Editing a minibinder against a DUF2958 domain-containing protein

The target is a DUF2958 domain-containing protein, or possibly one domain of it. Its site combines a largely hydrophobic helical surface with loops carrying several acidic residues.

Target sequence: MSNFKKSDAVQSLKNLKPFVPAFQLSILAGLIDGEEGQYFIDTVVELDYLIQQMPKTYEQDGKGDQAVAYLHYFMGGMDWYITEKDMEDEQFQAFGLANLGYGAELGYISIEELKANNIEIDLHFTPTMVGNLKK

Starting binder, 64 residues: MEPEDVRLINVIPDPEDPRSRLAEYLYRYRLPDGGHLYVLEVYLVRPDGSSRLVGRNGLRVPPR

Backbone model:
Amino acid sequence: MSNFKKSDAVQSLKNLKPFVPAFQLSILAGLIDGEEGQYFIDTVVELDYLIQQMPKTYEQDGKGDQAVAYLHYFMGGMDWYITEKDMEDEQFQAFGLANLGYGAELGYISIEELKANNIEIDLHFTPTMVGNLKK
Amino acid sequence: MEPEDVRLINVIPDPEDPRSRLAEYLYRYRLPDGGHLYVLEVYLVRPDGSSRLVGRNGLRVPPR
């Protein structure tokens, strides 16, 4: 267990704004101050670190099914798996695998649109190869 | 279903009416699988003390 400080989590919540819907940020801010706050402090900081290190658009070009998805957003039976974040700070053109109920397809994904629609980011997703998600 | 916990976690001015407040309440519910559901409720509180629910969103955390 990494045992980060609450001040680290407060900074990480700011860094997460481009990736995490506002309602989740509000809930997480409350949880880091509450009972079992250390678990959520670590969760927030680890997600921030993962995002800082994940590839940007085109950095996994050519890997096909061996490209790694780092983030997972979901709503109902729909899933968005992000392999690369946008080159810009605003996340209009990330890349990944979208399954909207009609089969999984690779393409550009607007994380900004996911956030605007309150589509939840999966706080417990483990980085996974695209080939393992295409079922 | 009864919450395990309810906390007022934030109060901010309403951007559309600075005399009103948005109060954010965080509810914790225990799920049958041992995980938790956290629900954020946002209330618009007017100067006369009346309030209205204006937002509700949940976050499920599975058991560890």

On the target, F23, I27, G30, L31, Y39 and F40 lie in helices, while E35, E36, N118, E120, L123 and H124 lie in loops. The binder faces them with four strands and a C-terminal tail. Each candidate is made from the best design so far and compared with it, and edits always name binder residues. All structures and binding effects here come from computation, not measurement.

1. L40I alters a leucine on the third strand that rests against target F23 and I27. The variant's predicted grip on the target loosens, and it has no reliable pose. Isoleucine is equally greasy but branches closer to the backbone, so shape probably matters here. Leucine stays.

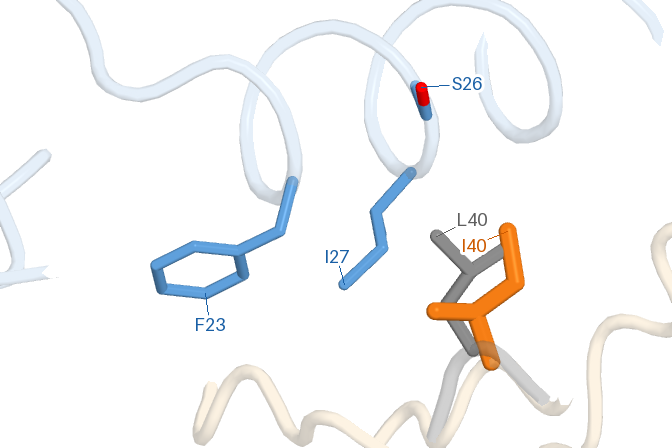
L40I overlaid on the earlier pose near target F23, S26 and I27, with the old side chain gray, the new one orange and target residues blue. In every panel, a dashed line is a polar contact in that particular model; the text follows the consensus of the predictions, so the two can differ.

2. R64W replaces the last residue, an arginine that forms a salt bridge with target E36 and touches Y39. When you put it into the binder, predicted affinity rises. Tryptophan lies against target E36, Y39 and F40, and covering this aromatic patch plausibly outweighs the lost charge pair. The edit is kept.

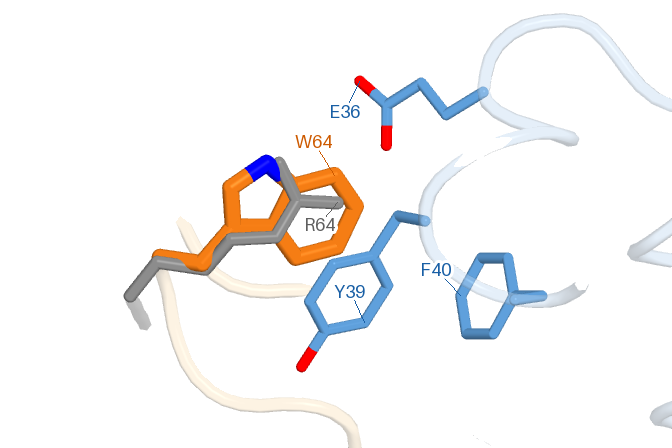
R64W with target E36, Y39 and F40.

3. E24K reverses the charge of a second-strand glutamate that only grazes target S26. The result is likely a far poorer binder than the best design so far, with no dependable pose. Such a faint contact does not explain the loss, and glutamate stays.

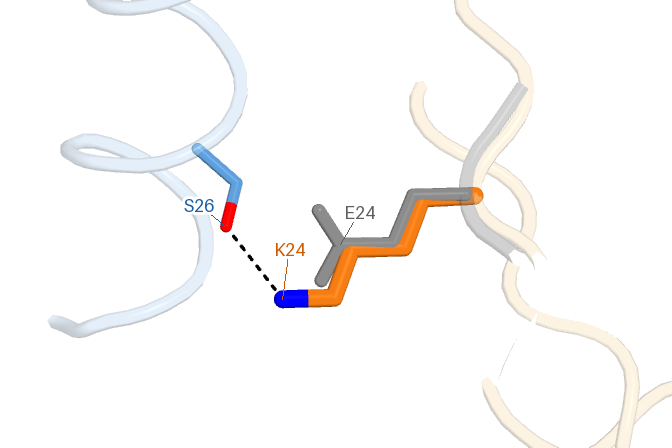
E24K with target S26.

4. H36K changes a third-strand histidine with no consistent target contact. The modelled grip neither tightens nor loosens. Lysine just brushes target E36, perhaps too lightly to matter, while binder Y38 gains a hydrogen bond to that glutamate. The edit is set aside.

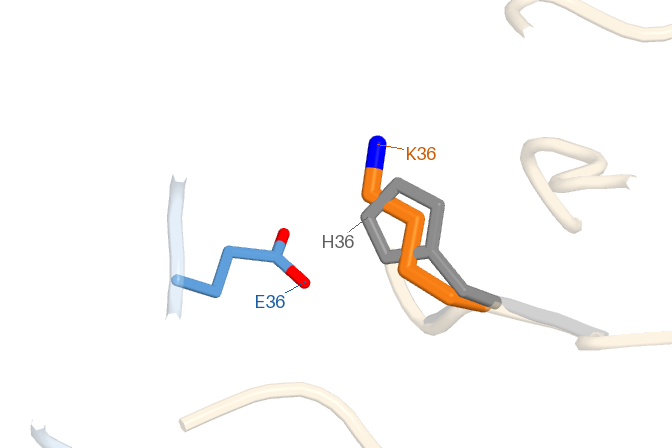
H36K with target E36.

5. N57F replaces a fourth-strand asparagine that touches target F23. With it in the binder, predicted affinity holds. The ring reaches target F23 and N118, but binder L40 loses a contact it has in the best design so far, with target S26. Gain and loss may cancel, and the edit is not adopted.

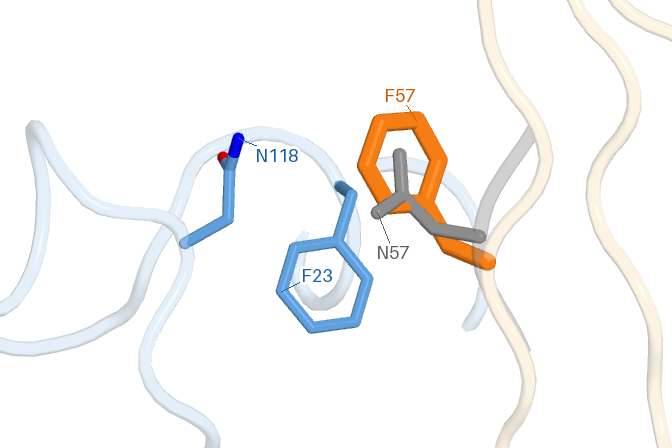
N57F with target F23 and N118.

6. L40Y and W64R change the leucine against target F23, S26 and I27 and the tryptophan against target E36, Y39 and F40. This is likely a far poorer binder, and it has no settled pose. Restoring arginine undoes an earlier gain, but the candidate differs from the starting design only by L40Y, which suggests that tyrosine also fits badly. Both edits are dropped.

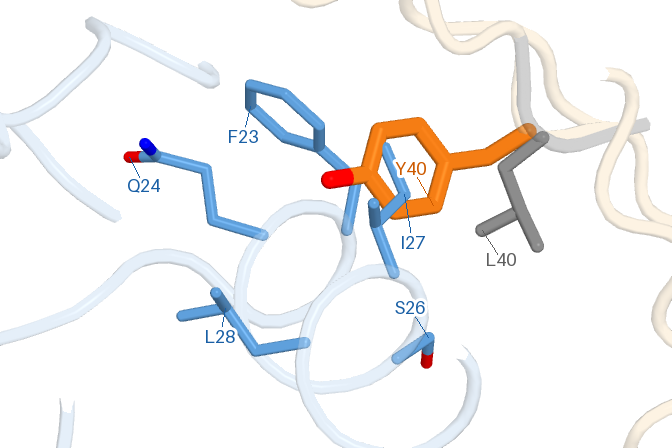
L40Y overlaid on the earlier pose, with target F23, Q24, S26, I27 and L28.

7. E4L replaces a first-strand glutamate that makes no lasting contact with the target. The computed grip tightens. Leucine makes none either, so contacts do not explain the gain, though removing negative charge might help near an acidic site. E4L is carried forward.

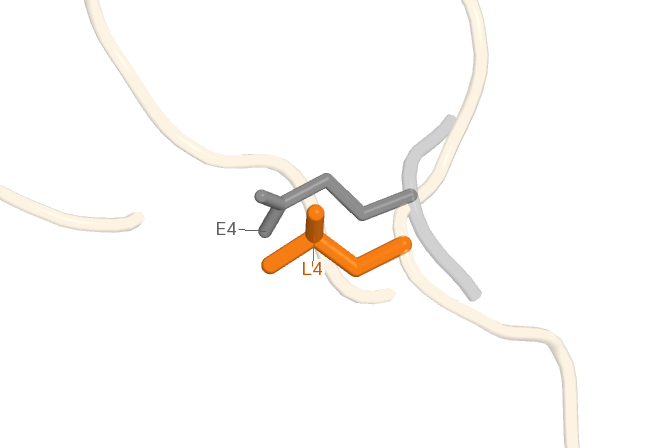
E4L, with no target residue close enough to draw.

8. L40S, L59A and W64F shrink three side chains. Binder L40 touches target F23, S26 and I27; L59, on the fourth strand, touches target I27 and L123; and W64 covers target E36, Y39 and F40. When you put all three in, predicted affinity falls sharply and no clear pose emerges. Lost hydrophobic surface is a likely cause, but the edits cannot be separated. None is kept.

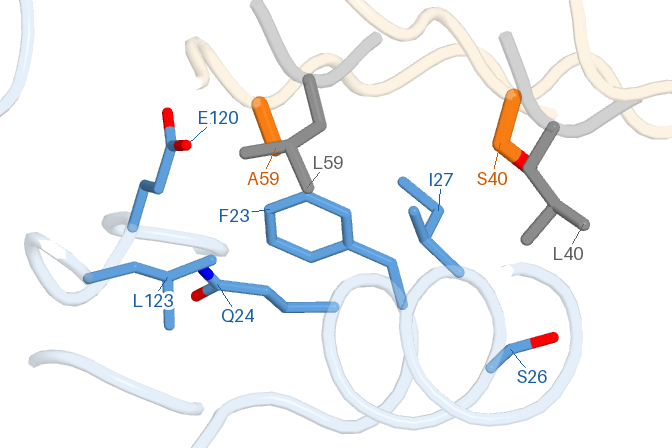
L59A and L40S with target F23, Q24, S26, I27, E120 and L123.

9. R7E and L40F change a first-strand arginine that hydrogen-bonds to the backbone of target G30, and the leucine against target F23, S26 and I27. This is likely a much weaker binder, without a trustworthy pose. Glutamate cannot donate that hydrogen bond, and phenylalanine may crowd the helix. Either could be responsible, and both are discarded.

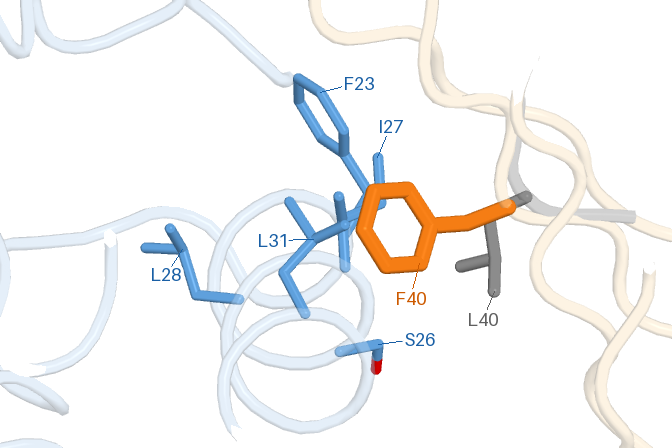
L40F overlaid on the earlier pose, with target F23, S26, I27, L28 and L31.

10. H36K and N57F now come together. In the best design so far, binder H36 hydrogen-bonds to target E36, and N57 touches target F23. The predicted grip tightens. Lysine forms a salt bridge with target E36, phenylalanine sits against F23, and binder Y38 also leans on E36, although binder L40 loses target S26. Each edit was neutral alone, before E4L, so the gain may depend on their pairing or on the new background. Both are kept.

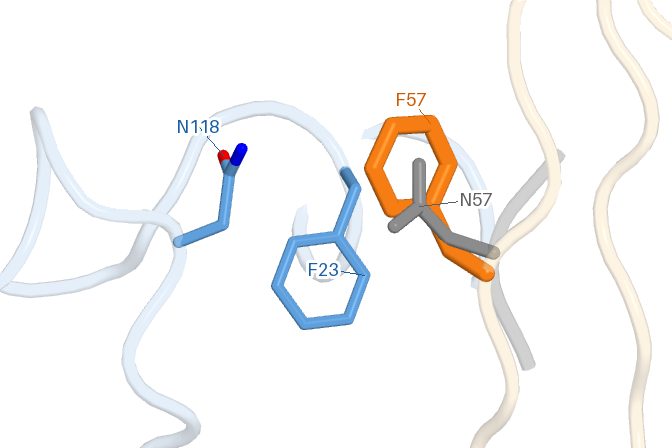
N57F with target F23 and N118.

11. I9V trims a first-strand isoleucine lying over target G30. With this edit, predicted affinity falls. Valine still touches G30, but binder L40 loses target F23. Glycine leaves the helix surface open, and the longer isoleucine may fill that space better, helping seat its neighbours. Isoleucine stays.

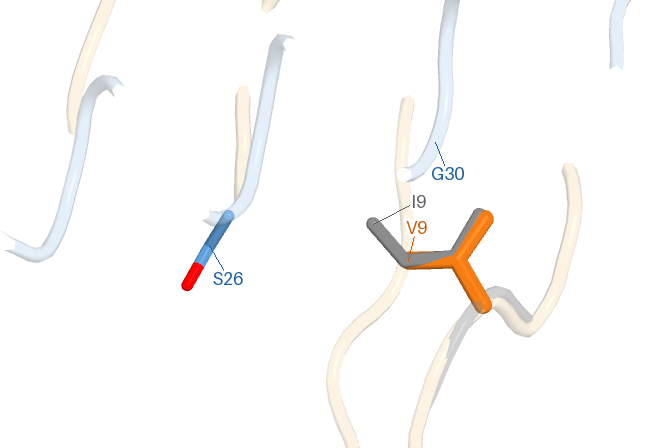
I9V with target S26 and G30.

12. Y38R and F57E replace two aromatics. Binder Y38, on the third strand, contacts target L31, E36 and F40 and hydrogen-bonds to E36, while F57 meets target F23. The pair likely makes a far poorer binder, with no reliable pose. Placing charges against hydrophobic surface is probably costly, though neither edit is isolated. Both are dropped.

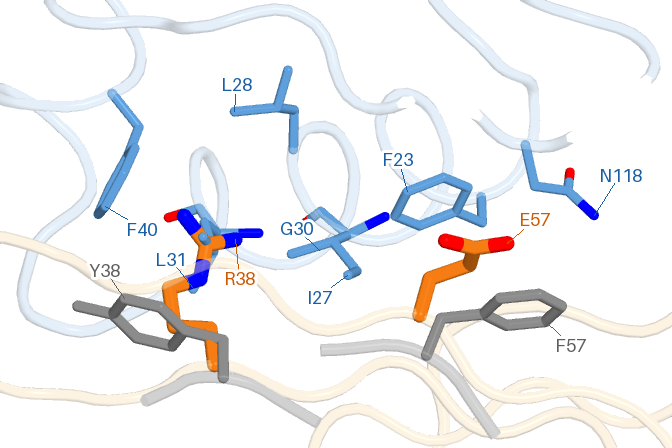
Y38R and F57E overlaid on the earlier pose, with target F23, I27, L28, G30, L31, F40 and N118.

13. R7M replaces the arginine bonded to the backbone of target G30. The modelled grip loosens greatly, and the pose becomes uncertain. Methionine is long and flexible but has neither a positive charge nor a side-chain hydrogen-bond donor, which suggests that reach alone is not enough. Arginine stays.

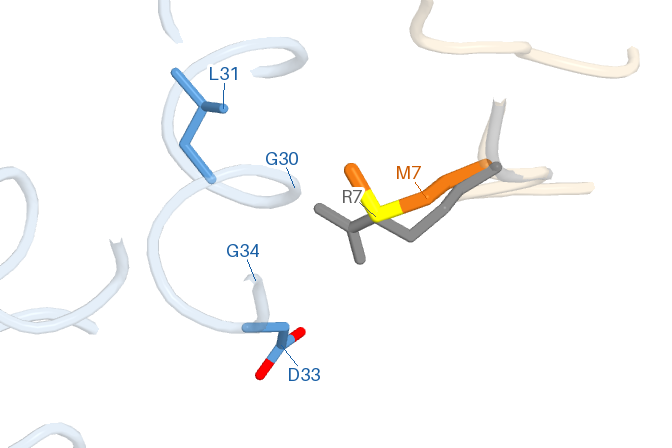
R7M overlaid on the earlier pose, with target G30, L31, D33 and G34.

14. L53M changes a fourth-strand leucine with no regular target contact. When you put it in, predicted affinity holds. Methionine also stays clear of the target, as you might expect of a mild swap away from the interface, though binder P62 picks up a contact with target H124. The edit is not adopted.

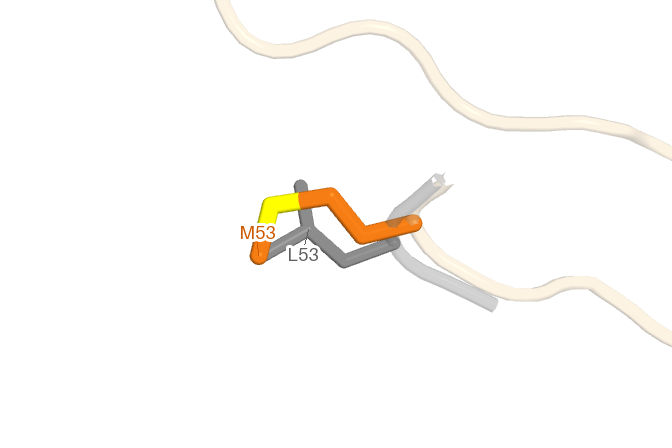
L53M, with no target residue close enough to draw.

15. P3F, E16Q and G55D alter the first strand, a loop and the fourth strand, at positions with no stable target contact. This is likely a better binder than the best design so far. The new residues make no such contact either, while binder P62 gains target H124. That contact also appeared with the neutral L53M, so it hardly explains the gain, and no single edit can be credited. All three are kept.

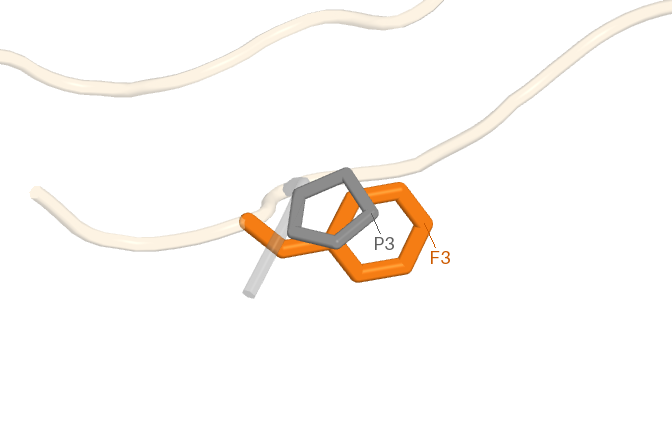
P3F, with no target residue close enough to draw.

16. L40A and L59G cut back two leucines, the first against target F23 and I27, the second against target I27, E120 and L123. The predicted grip loosens drastically, with no convincing pose. Together the edits probably uncover the patch around I27, and glycine may also destabilize its strand. Both leucines stay.

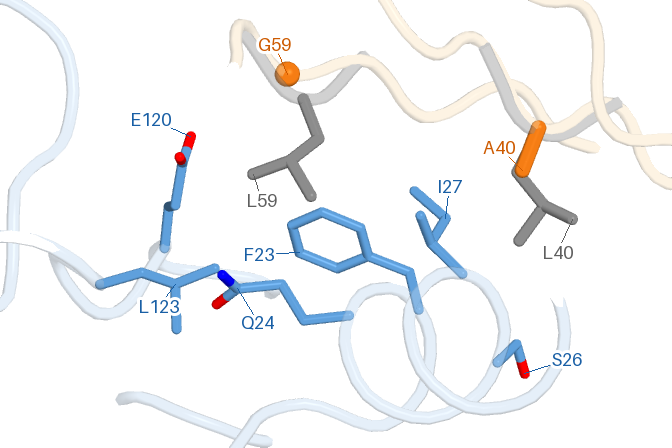
L59G and L40A overlaid on the earlier pose, with target F23, Q24, S26, I27, E120 and L123.

17. I9Y and W64Y replace the isoleucine over target G30 and the tryptophan against target E36, Y39 and F40. With both in the binder, predicted affinity falls steeply and no dependable pose remains. Tyrosine may be too bulky at position 9, too small at 64, or both. Neither is kept.

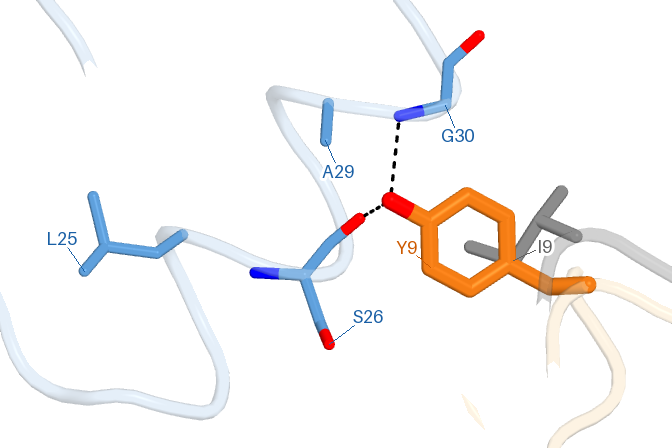
I9Y with target L25, S26, A29 and G30.

18. R7L again changes the arginine that hydrogen-bonds to the backbone of target G30. The result is likely a far poorer binder, with no settled pose. Leucine, like methionine and glutamate, lacks both the donor and the positive charge, so either feature could be what matters. Arginine stays.

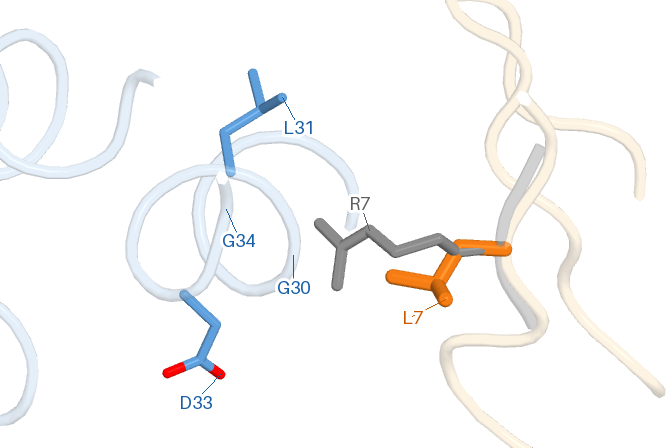
R7L overlaid on the earlier pose, with target G30, L31, D33 and G34.

The best design overall is candidate 15, which carries P3F, E4L, E16Q, H36K, G55D, N57F and R64W. It is predicted to bind far better than the starting design, and its modelled interface is confident.

Final sequence: MEFLDVRLINVIPDPQDPRSRLAEYLYRYRLPDGGKLYVLEVYLVRPDGSSRLVDRFGLRVPPW

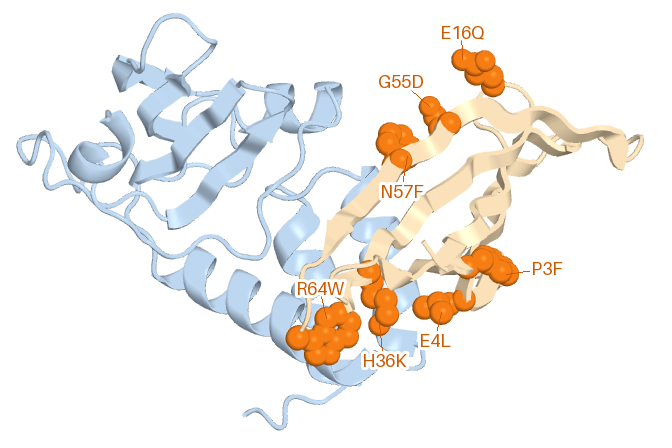
The final complex, with the target pale blue, the binder pale orange and side chains that differ from the start as orange spheres.

The predictions favor a closely fitted hydrophobic centre. Binder L26, L40 and L59 surround target I27, with L40 and F57 against target F23 and I9 over target G30. Leucine is preferred at 40, where even isoleucine fares worse, and isoleucine is preferred to valine at 9. Near target F40, the model places binder Y38, V61 and W64, and it favors a large aromatic at 64 over arginine.

At the edge, the predictions favor arginine at binder position 7, bonded to the backbone of target G30. Binder R28 pairs with target E35 and E36, and K36 with E36, although R28 was never varied and K36 helped only in a candidate that also carried F57. The predictions argue against replacing R7, putting lysine at 24, shrinking the central leucines together, or swapping both Y38 and F57 for charged residues. Positions away from the interface can also improve predicted binding, for reasons the contacts leave open.